# Designing a nanobody against a bacterial DUF6883 domain, swap by swap

The surface this binder covered on its target, a bacterial DUF6883 domain-containing protein, included a helical stretch, a charged loop following it, and several strands with their connecting turns. The binder was a 112-residue nanobody (VHH). All structures and binding outcomes here were predicted by a model, and none was measured experimentally.

Target sequence: MKIPEDAIIADDKLTKYLLIHRPEDDKSKFLGLAGFDVSCADSLRDELRALAARVDAVEDGVNSQGTYYLVRGAITGPNGRSLKVVTVWIHLQADGSYRFVTLKPDKSRQP

Starting nanobody: EVQLVESGGGLVQAGGSLRLSCVASGIDLEGSYMAWYRQPPGNERDWVATITRGSIYYADSVKGRFTVSRDNAKNTLYLQMNSLEPEDTATYYCWDLILDIWGQGTLVTVSS

Predicted complex (target, then binder):
Amino acid sequence: MKIPEDAIIADDKLTKYLLIHRPEDDKSKFLGLAGFDVSCADSLRDELRALAARVDAVEDGVNSQGTYYLVRGAITGPNGRSLKVVTVWIHLQADGSYRFVTLKPDKSRQP
Amino acid sequence: EVQLVESGGGLVQAGGSLRLSCVASGIDLEGSYMAWYRQPPGNERDWVATITRGSIYYADSVKGRFTVSRDNAKNTLYLQMNSLEPEDTATYYCWDLILDIWGQGTLVTVSS
């Protein structure tokens, strides 16, 4: 199954979490390797949505908030470089929506 | 409906302490990703701390002075602020990163 096309990727998740520099738990340095920054939030959103549309989601656990899913693949940044990522999504119990939660580098060497 | 309500702000002298609370309703905070941000007067909202399912992270400017904790029985996120400095003056917000919702904020003023 694939994450639905109407899944929510919140603006603040991109601009206030993924793409801001933080001294700890920083995603922006990794994303910056492909040229993503806060001015490119729409580009990042488009890449995350495109990845979720082409790759099947894998269930990664359940808690009181809902069911977590992983989508692994590559996103291509504004500078033309590709990054291998694991994207995390949740199917919320509270309202039944699908939401983007976070991403991390995919350290796997497999294609 | 889901809401986050911050409280505990106020006026405090430099060197003092405050504990902020973020009470959640309509969602269970246990295991959720939560964050504290602050907005100094006339400035952008800055990251303060994040609590994930297994880790807690802090901005350099607050590390060692601020502590995040979670009381699952009260469905409340806390920010314990010690050794407050005038530059800590800001409106403090909690943010649920799963639902992408913000509280309304609580004002902290640190006077010298």

Numbering runs sequentially along each chain, with no antibody scheme applied. At the start, the nanobody's CDR3 lay across target K13, Y17, I90, L92, R99 and V101. CDR1 met target S64 and Q65, while CDR2 and nearby framework residues faced the target loop around R22 and E24. Every swap was made in the nanobody, and each round was compared with the working design, meaning the best one so far.

## Round 1: L97F

The CDR3 swap L97F was strongly disfavored by the calculation. Leucine had packed against target Y17 and made a backbone hydrogen bond to target K13. With phenylalanine, the model could not place the nanobody reliably. A rigid ring may have been too bulky here, though there were no trustworthy new contacts to confirm that. The starting sequence remained the working design.

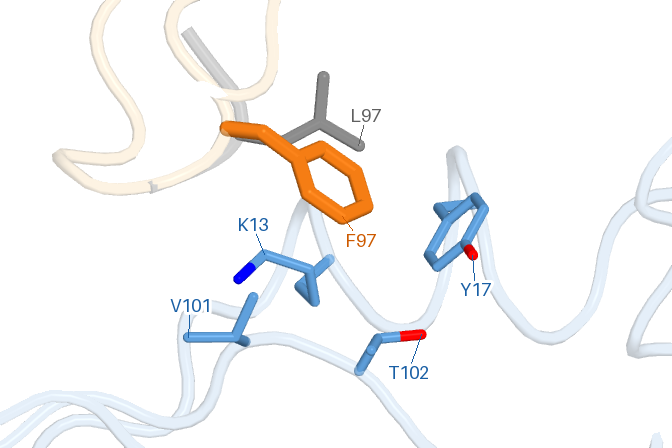
L97F is shown with target K13, Y17, V101 and T102, with the old side chain gray, the new one orange and target residues blue. The close-ups each come from a single predicted structure, whose polar contacts are dashed; a bond that most other predictions lack is treated as absent in the text.

## Round 2: D28N, G31D, Y57T, L99W

The calculation strongly favored D28N and G31D in CDR1, Y57T in CDR2 and L99W in CDR3, taken together. Where glycine had only grazed target Q65, D31 packed on target N63 and hydrogen-bonded to the side chain and backbone of target S64. W99 kept leucine's contact with target L92 and its backbone bond to target R99, and its larger ring also reached target A94 and D95.

The other swaps gave up contacts: N28 lost its hydrogen bonds to target S64 and Q65, and T57 stayed on target E24 but left D25. The gains at 31 and 99 were plausible explanations, but neither was isolated. All four swaps entered the working design.

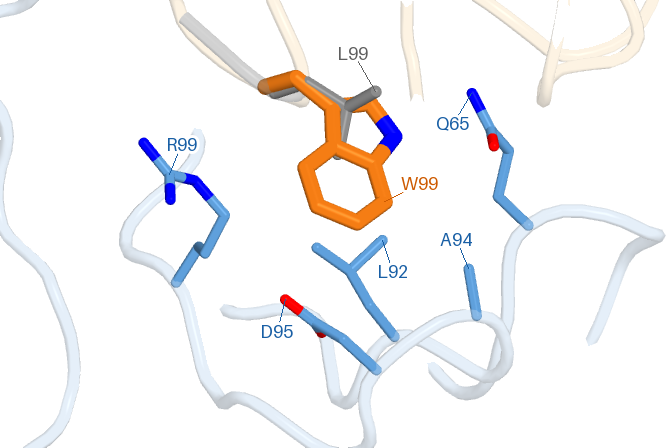
L99W is shown with target Q65, L92, A94, D95 and R99.

## Round 3: S32N

S32N, in CDR1, was disfavored. Serine had hydrogen-bonded to target Q65, whereas asparagine merely rested against it. Next door, binder D31 lost its hydrogen bonds to target S64. The larger side chain may have nudged the loop out of position, and a few new contacts elsewhere apparently did not compensate. S32 stayed.

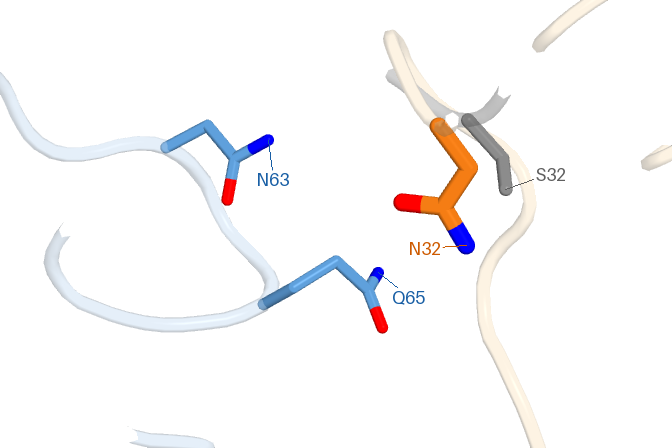
S32N is shown beside target N63 and Q65.

## Round 4: I27N, S32Q, I98L, W99Y

Combining I27N and S32Q in CDR1 with I98L and W99Y in CDR3 was heavily disfavored by the calculation. Q32 still bonded to target Q65, and L98 still packed on target I90 and V101. However, N27 lost most of its contact with target Q65, Y99 fell short of target D95, and binder D31 lost part of its hold on target N63 and S64. The cost could not be assigned to one swap, and none was kept.

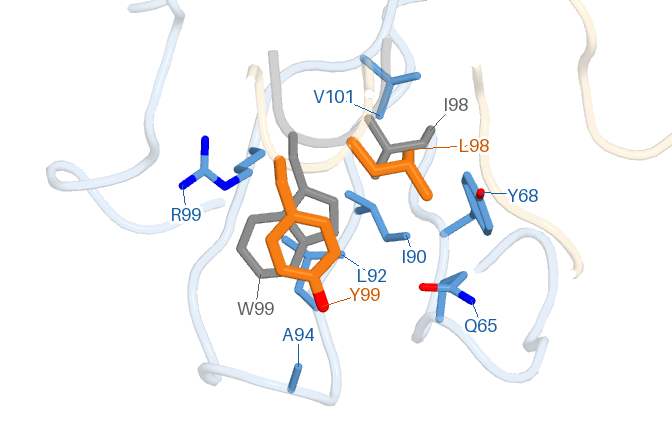
I98L and W99Y are shown with target Q65, Y68, I90, L92, A94, R99 and V101.

## Round 5: T57N, D100S

T57N in CDR2 and D100S in CDR3 left the calculation essentially indifferent. N57 packed on target E24 as threonine had. S100 gave up aspartate's salt bridges to target K13 and R99 and only brushed that area. Those bridges may have been worth little, as exposed ones often are, or new packing by binder Y33 and L97 may have offset the loss. The working design was unchanged.

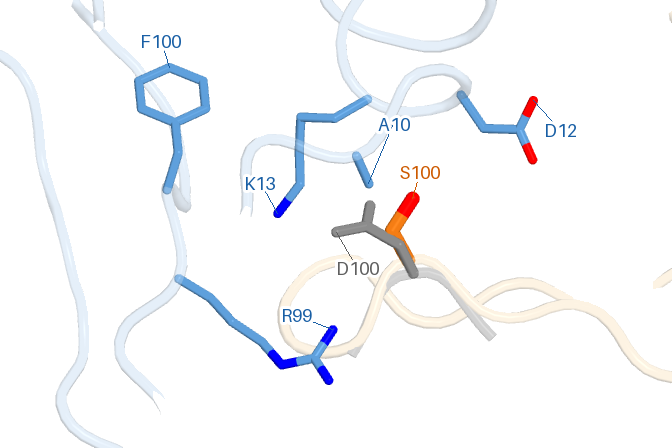
D100S is shown with target A10, D12, K13, R99 and F100.

## Round 6: N28Y, L97F, I98V, D100F

The calculation strongly disfavored N28Y in CDR1 together with L97F, I98V and D100F in CDR3. No dependable binding arrangement emerged. L97F had done the same alone and may have been enough here. The set also shortened the side chain covering target I90 and V101, and replaced the acid beside target K13 and R99 with a hydrophobic ring. It was discarded.

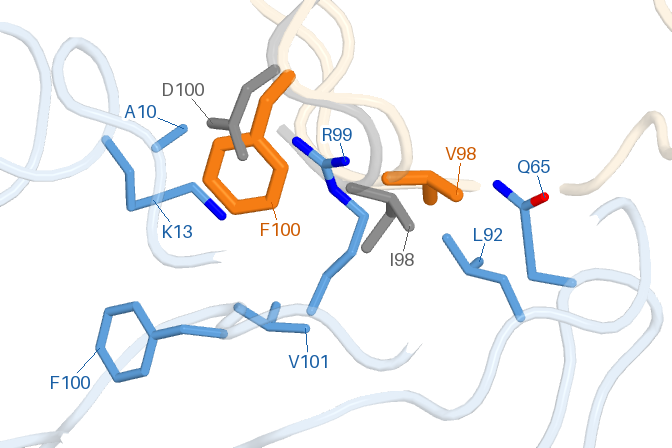
D100F and I98V are overlaid on the working design's pose, with target A10, K13, Q65, L92, R99, F100 and V101.

## Round 7: W95N, W99I

The CDR3 pair W95N and W99I was also strongly disfavored, and the model found no convincing placement. W95 had lain across target D12, K13, K16 and Y17, while W99 had covered target L92, A94 and D95. Neither replacement offered a comparable flat surface, so lost packing was a likely cause, though the two effects could not be separated. Both tryptophans stayed.

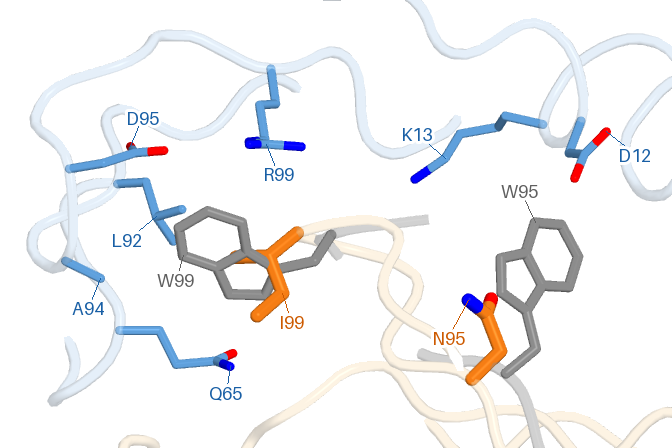
W99I and W95N are shown with target D12, K13, Q65, L92, A94, D95 and R99.

## Round 8: I27S, T50D

I27S in CDR1 with T50D in CDR2 was favored by the calculation. Threonine had scarcely reached target R22, but aspartate formed a salt bridge with it. S27 gave up most of isoleucine's packing on target Q65, while binder N28 gained a hydrogen bond to target S64. The new charge pair was an attractive explanation, although CDR1 may have contributed too. Both swaps were carried forward.

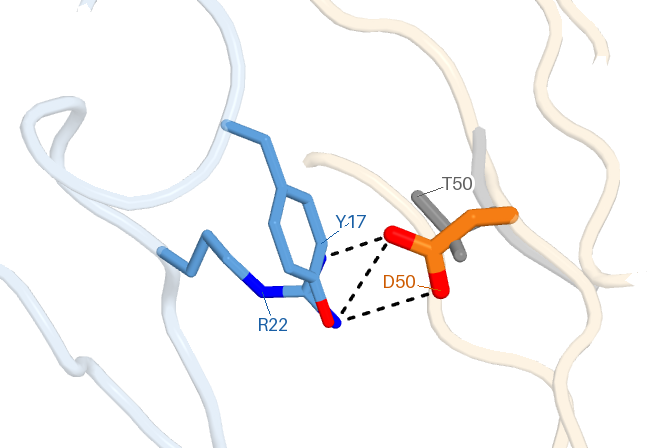
T50D is shown near target Y17 and R22.

## Round 9: T52V

The calculation favored T52V, in CDR2. Threonine had made no consistent target contact, and valine touched target Y17 only lightly. Binder S27 also gained a hydrogen bond to target Q65. Trading a hydroxyl for a methyl may have suited the aromatic neighbor, but such a faint contact did not fully explain the result. V52 joined the working design.

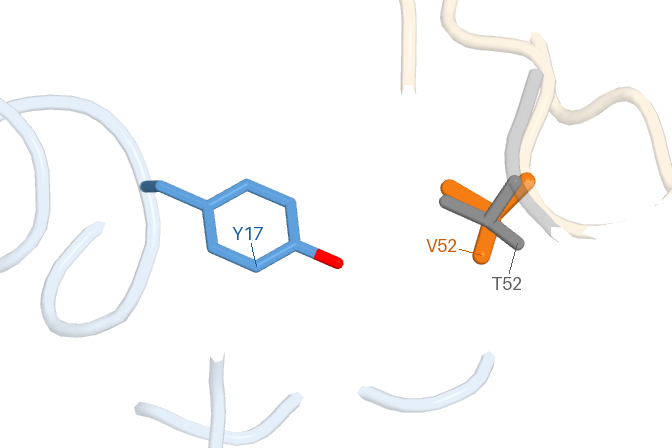
T52V is shown next to target Y17.

## Round 10: N28D, D31N, W99F, D100S

N28D and D31N in CDR1, combined with W99F and D100S in CDR3, were strongly disfavored. D28 added a backbone bond to target Q65, but N31 kept only part of aspartate's bonding to target N63 and S64. F99 lost target D95 and a hydrogen bond that W99 was by then making to target Q65. S100 again dropped the salt bridges. Since D100S had been tolerated in round 5, the other swaps seemed likelier causes. Nothing was kept.

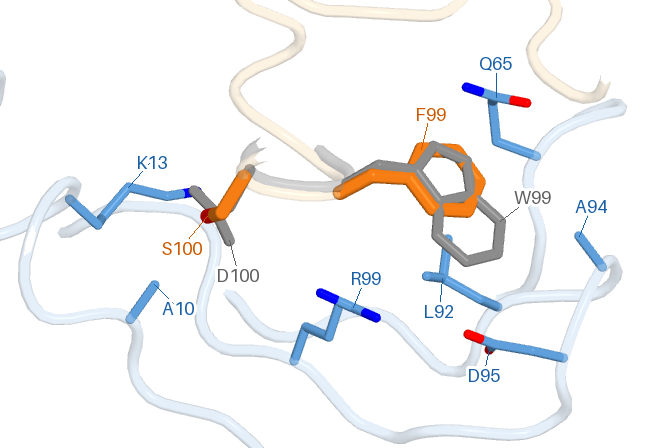
W99F and D100S are shown with target A10, K13, Q65, L92, A94, D95 and R99.

## Round 11: S32N

S32N, tried on the updated working design, was again disfavored by the calculation. This time asparagine preserved the hydrogen bond to target Q65, and binder R53 even gained a salt bridge to target D60. The contacts did not explain the drop. Still, the same outcome in two backgrounds suggested that the smaller serine fitted better, and it was retained.

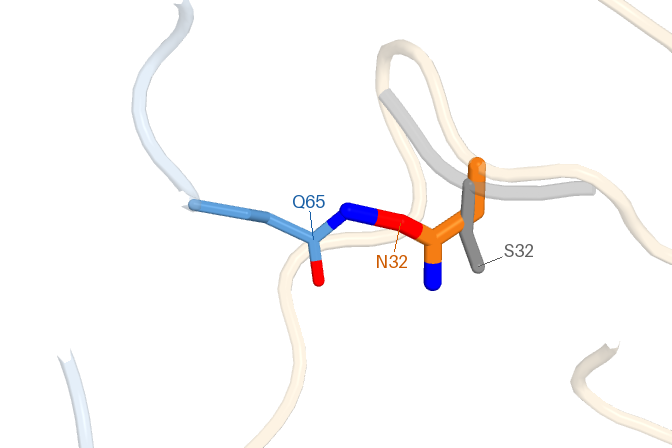
S32N is shown against target Q65.

## Round 12: S27I, S32G, Y33P, I98V

The calculation heavily disfavored S27I, S32G and Y33P in CDR1 plus I98V in CDR3. Positions 27 and 32 lost their hydrogen bonds to target Q65, and binder D31 lost packing and bonds at target N63 and S64. Neither P33 nor V98 kept its predecessor's packing on target V101. A flexible glycine beside a constrained proline may have reshaped CDR1, on top of the lost hydrophobic contact. The working design stood.

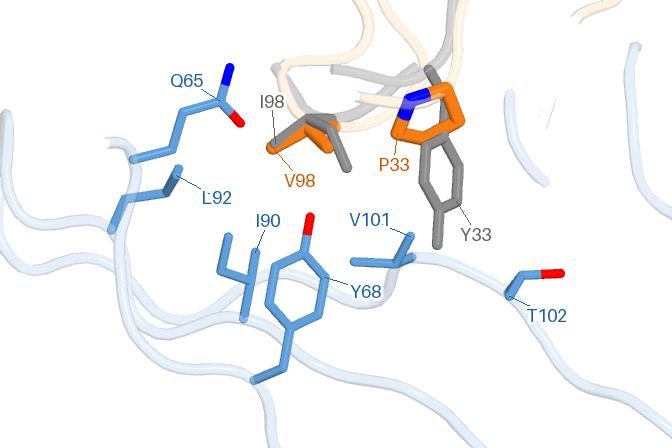
I98V and Y33P are shown with target Q65, Y68, I90, L92, V101 and T102.

## Round 13: S27G, N28Y, D50E, T57N

S27G and N28Y in CDR1, with D50E and T57N in CDR2, were strongly disfavored as a group. G27 lost the hydrogen bond to target Q65. Y28 traded its bond to target S64 for packing there and a backbone bond to target Q65. E50 still paired with target R22, and N57 remained at the fringe. Weaker side-chain bonding in CDR1 may have mattered, but no swap was isolated, and all were dropped.

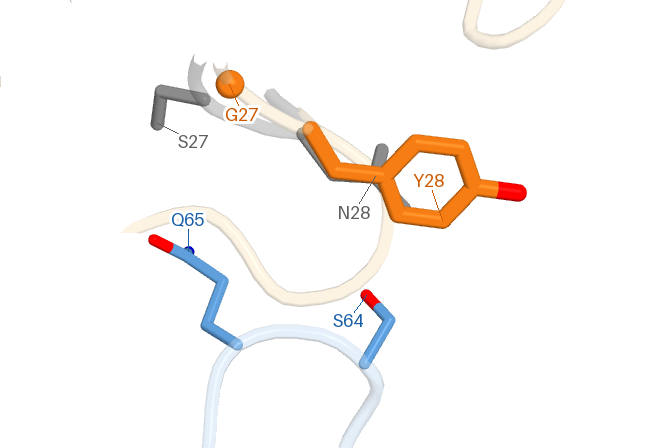
N28Y and S27G are shown beside target S64 and Q65.

## Round 14: Y33Q

Y33Q, in CDR1, was neither favored nor disfavored by the calculation. Tyrosine had packed on target V101, which glutamine only skimmed, while binder T57 gained packing on target E24. The ring at 33 therefore seemed dispensable, perhaps because binder I98 also covered that valine. With no gain, Y33 stayed.

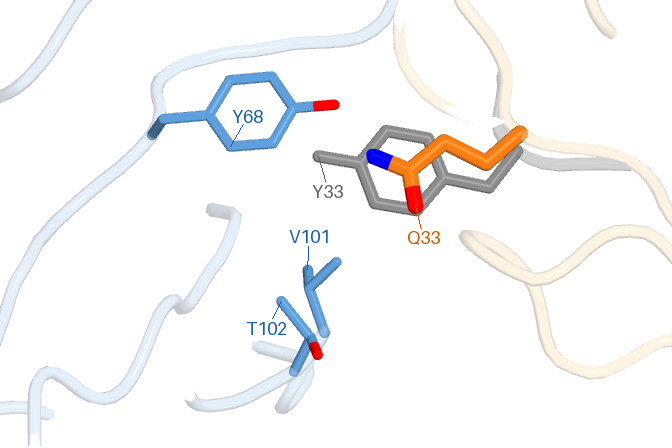
Y33Q is shown with target Y68, V101 and T102.

## Round 15: N28D, W99F

The calculation strongly disfavored N28D in CDR1 paired with W99F in CDR3. D28 kept the bond to target S64 and added a backbone bond to target Q65, although binder S27 lost its own bond there. F99 still packed on target L92 and A94, but missed D95 and could only lean against Q65, since phenylalanine lacks tryptophan's ring NH donor. This pair had also appeared in round 10, so its members were never separated. Neither was adopted.

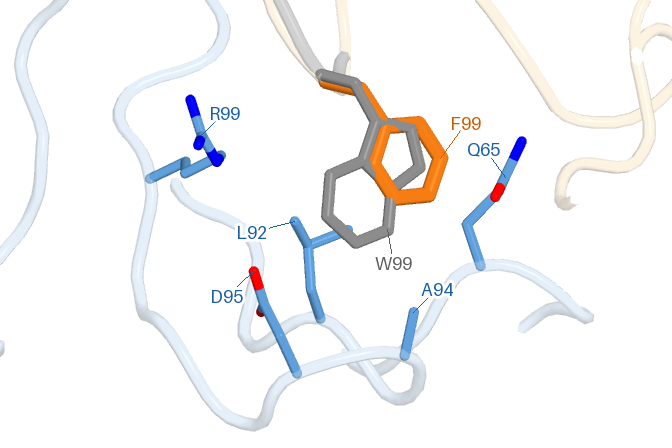
W99F is shown with target Q65, L92, A94, D95 and R99.

## Round 16: N28I, S32N

The CDR1 swaps N28I and S32N were strongly disfavored. Isoleucine could not replace the side-chain hydrogen bond to target S64 and made only a backbone bond to target Q65. N32 lost regular contact with the target, and binder S27 and D31 shed contacts as well. The spread of losses suggested that these loop residues supported one another. The working design was left as it was.

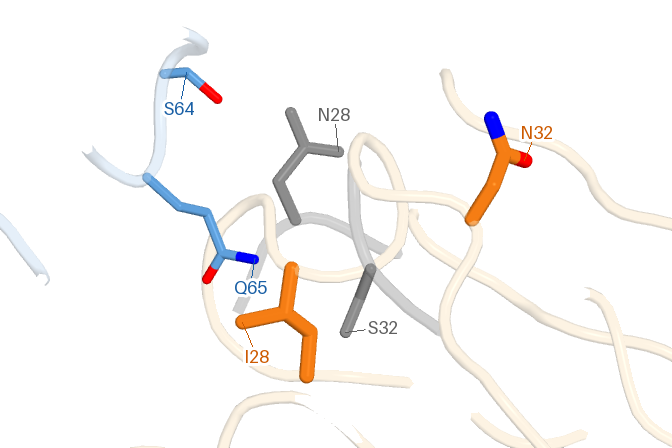
N28I and S32N are shown near target S64 and Q65.

## Round 17: D31Y

D31Y, in CDR1, was disfavored by the calculation. Aspartate had hydrogen-bonded to target N63 and S64, whereas tyrosine only packed against target N63 and Q65. A short carboxylate can accept bonds from both a serine hydroxyl and a backbone NH, which probably suited this polar turn better than a large ring did. D31 was kept.

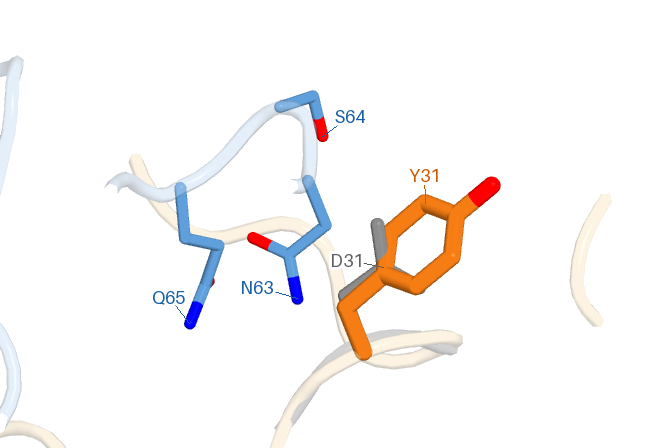
D31Y is shown with target N63, S64 and Q65.

## Round 18: S32E

The calculation disfavored S32E in CDR1. Glutamate lost serine's bond to target Q65 and found no stable partner. Binder N28 lost its bond to target S64, and D31 lost part of its hold on the same turn. As with asparagine, extra size may have been the trouble, possibly compounded by a negative charge next to D31. Serine remained.

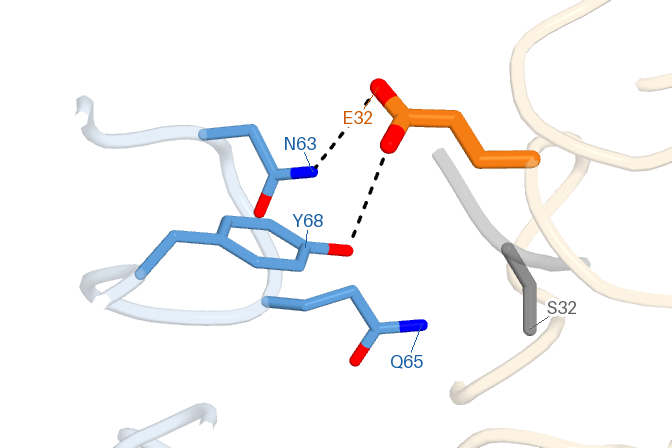
S32E is shown with target N63, Q65 and Y68.

## Round 19: D50E

D50E, in CDR2, was disfavored by the calculation. Both acids formed a salt bridge with target R22, so the contacts alone did not account for the difference. Glutamate's extra methylene may have given poorer geometry or more flexibility to restrain. D50 stayed in place.

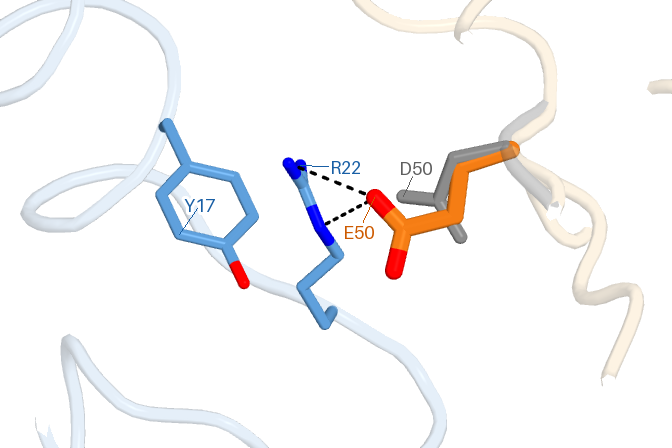
D50E is shown near target Y17 and R22.

## The resulting design

The best design overall came from round 9 and carried I27S, D28N, G31D, T50D, T52V, Y57T and L99W. The calculation strongly favored it over the start and modelled its interface with confidence.

Final nanobody: EVQLVESGGGLVQAGGSLRLSCVASGSNLEDSYMAWYRQPPGNERDWVADIVRGSITYADSVKGRFTVSRDNAKNTLYLQMNSLEPEDTATYYCWDLIWDIWGQGTLVTVSS

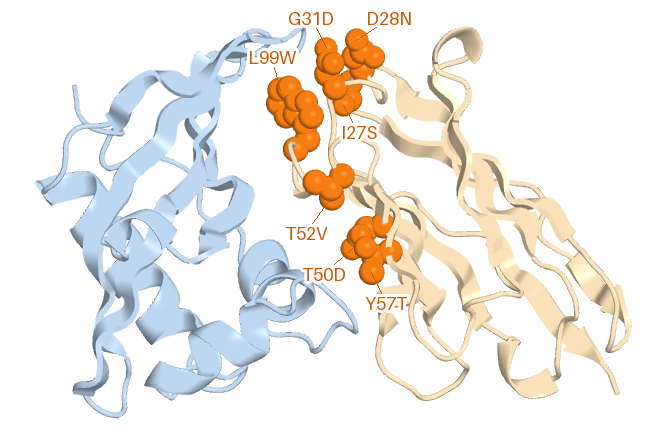
The whole final complex is shown with the target pale blue, the binder pale orange and the side chains that differ from the start as orange spheres.

## What this target wants from a binder

The predictions favored a CDR3 rich in hydrophobic surface: W95 on the target helix from D12 to Y17, L97 against target Y17, I98 on target I90 and V101, and W99 over target L92, A94 and D95. Framework residues Y37, W47 and W102 added contacts along that helix and the following loop, but were never varied.

At the target's N63 to Q65 turn, the calculation preferred short, polar side chains, namely binder S27, N28, D31 and S32, with the clearest evidence at 31 and 32. It also favored aspartate over glutamate at binder position 50, opposite target R22, and valine over threonine at 52. Binder Y33 appeared replaceable by glutamine, and T57N with D100S made little difference.

The predictions argued against phenylalanine at binder position 97, tyrosine at 31 and anything larger than serine at 32. Every variant that replaced W99 or I98 was strongly disfavored too, although those swaps always came with others.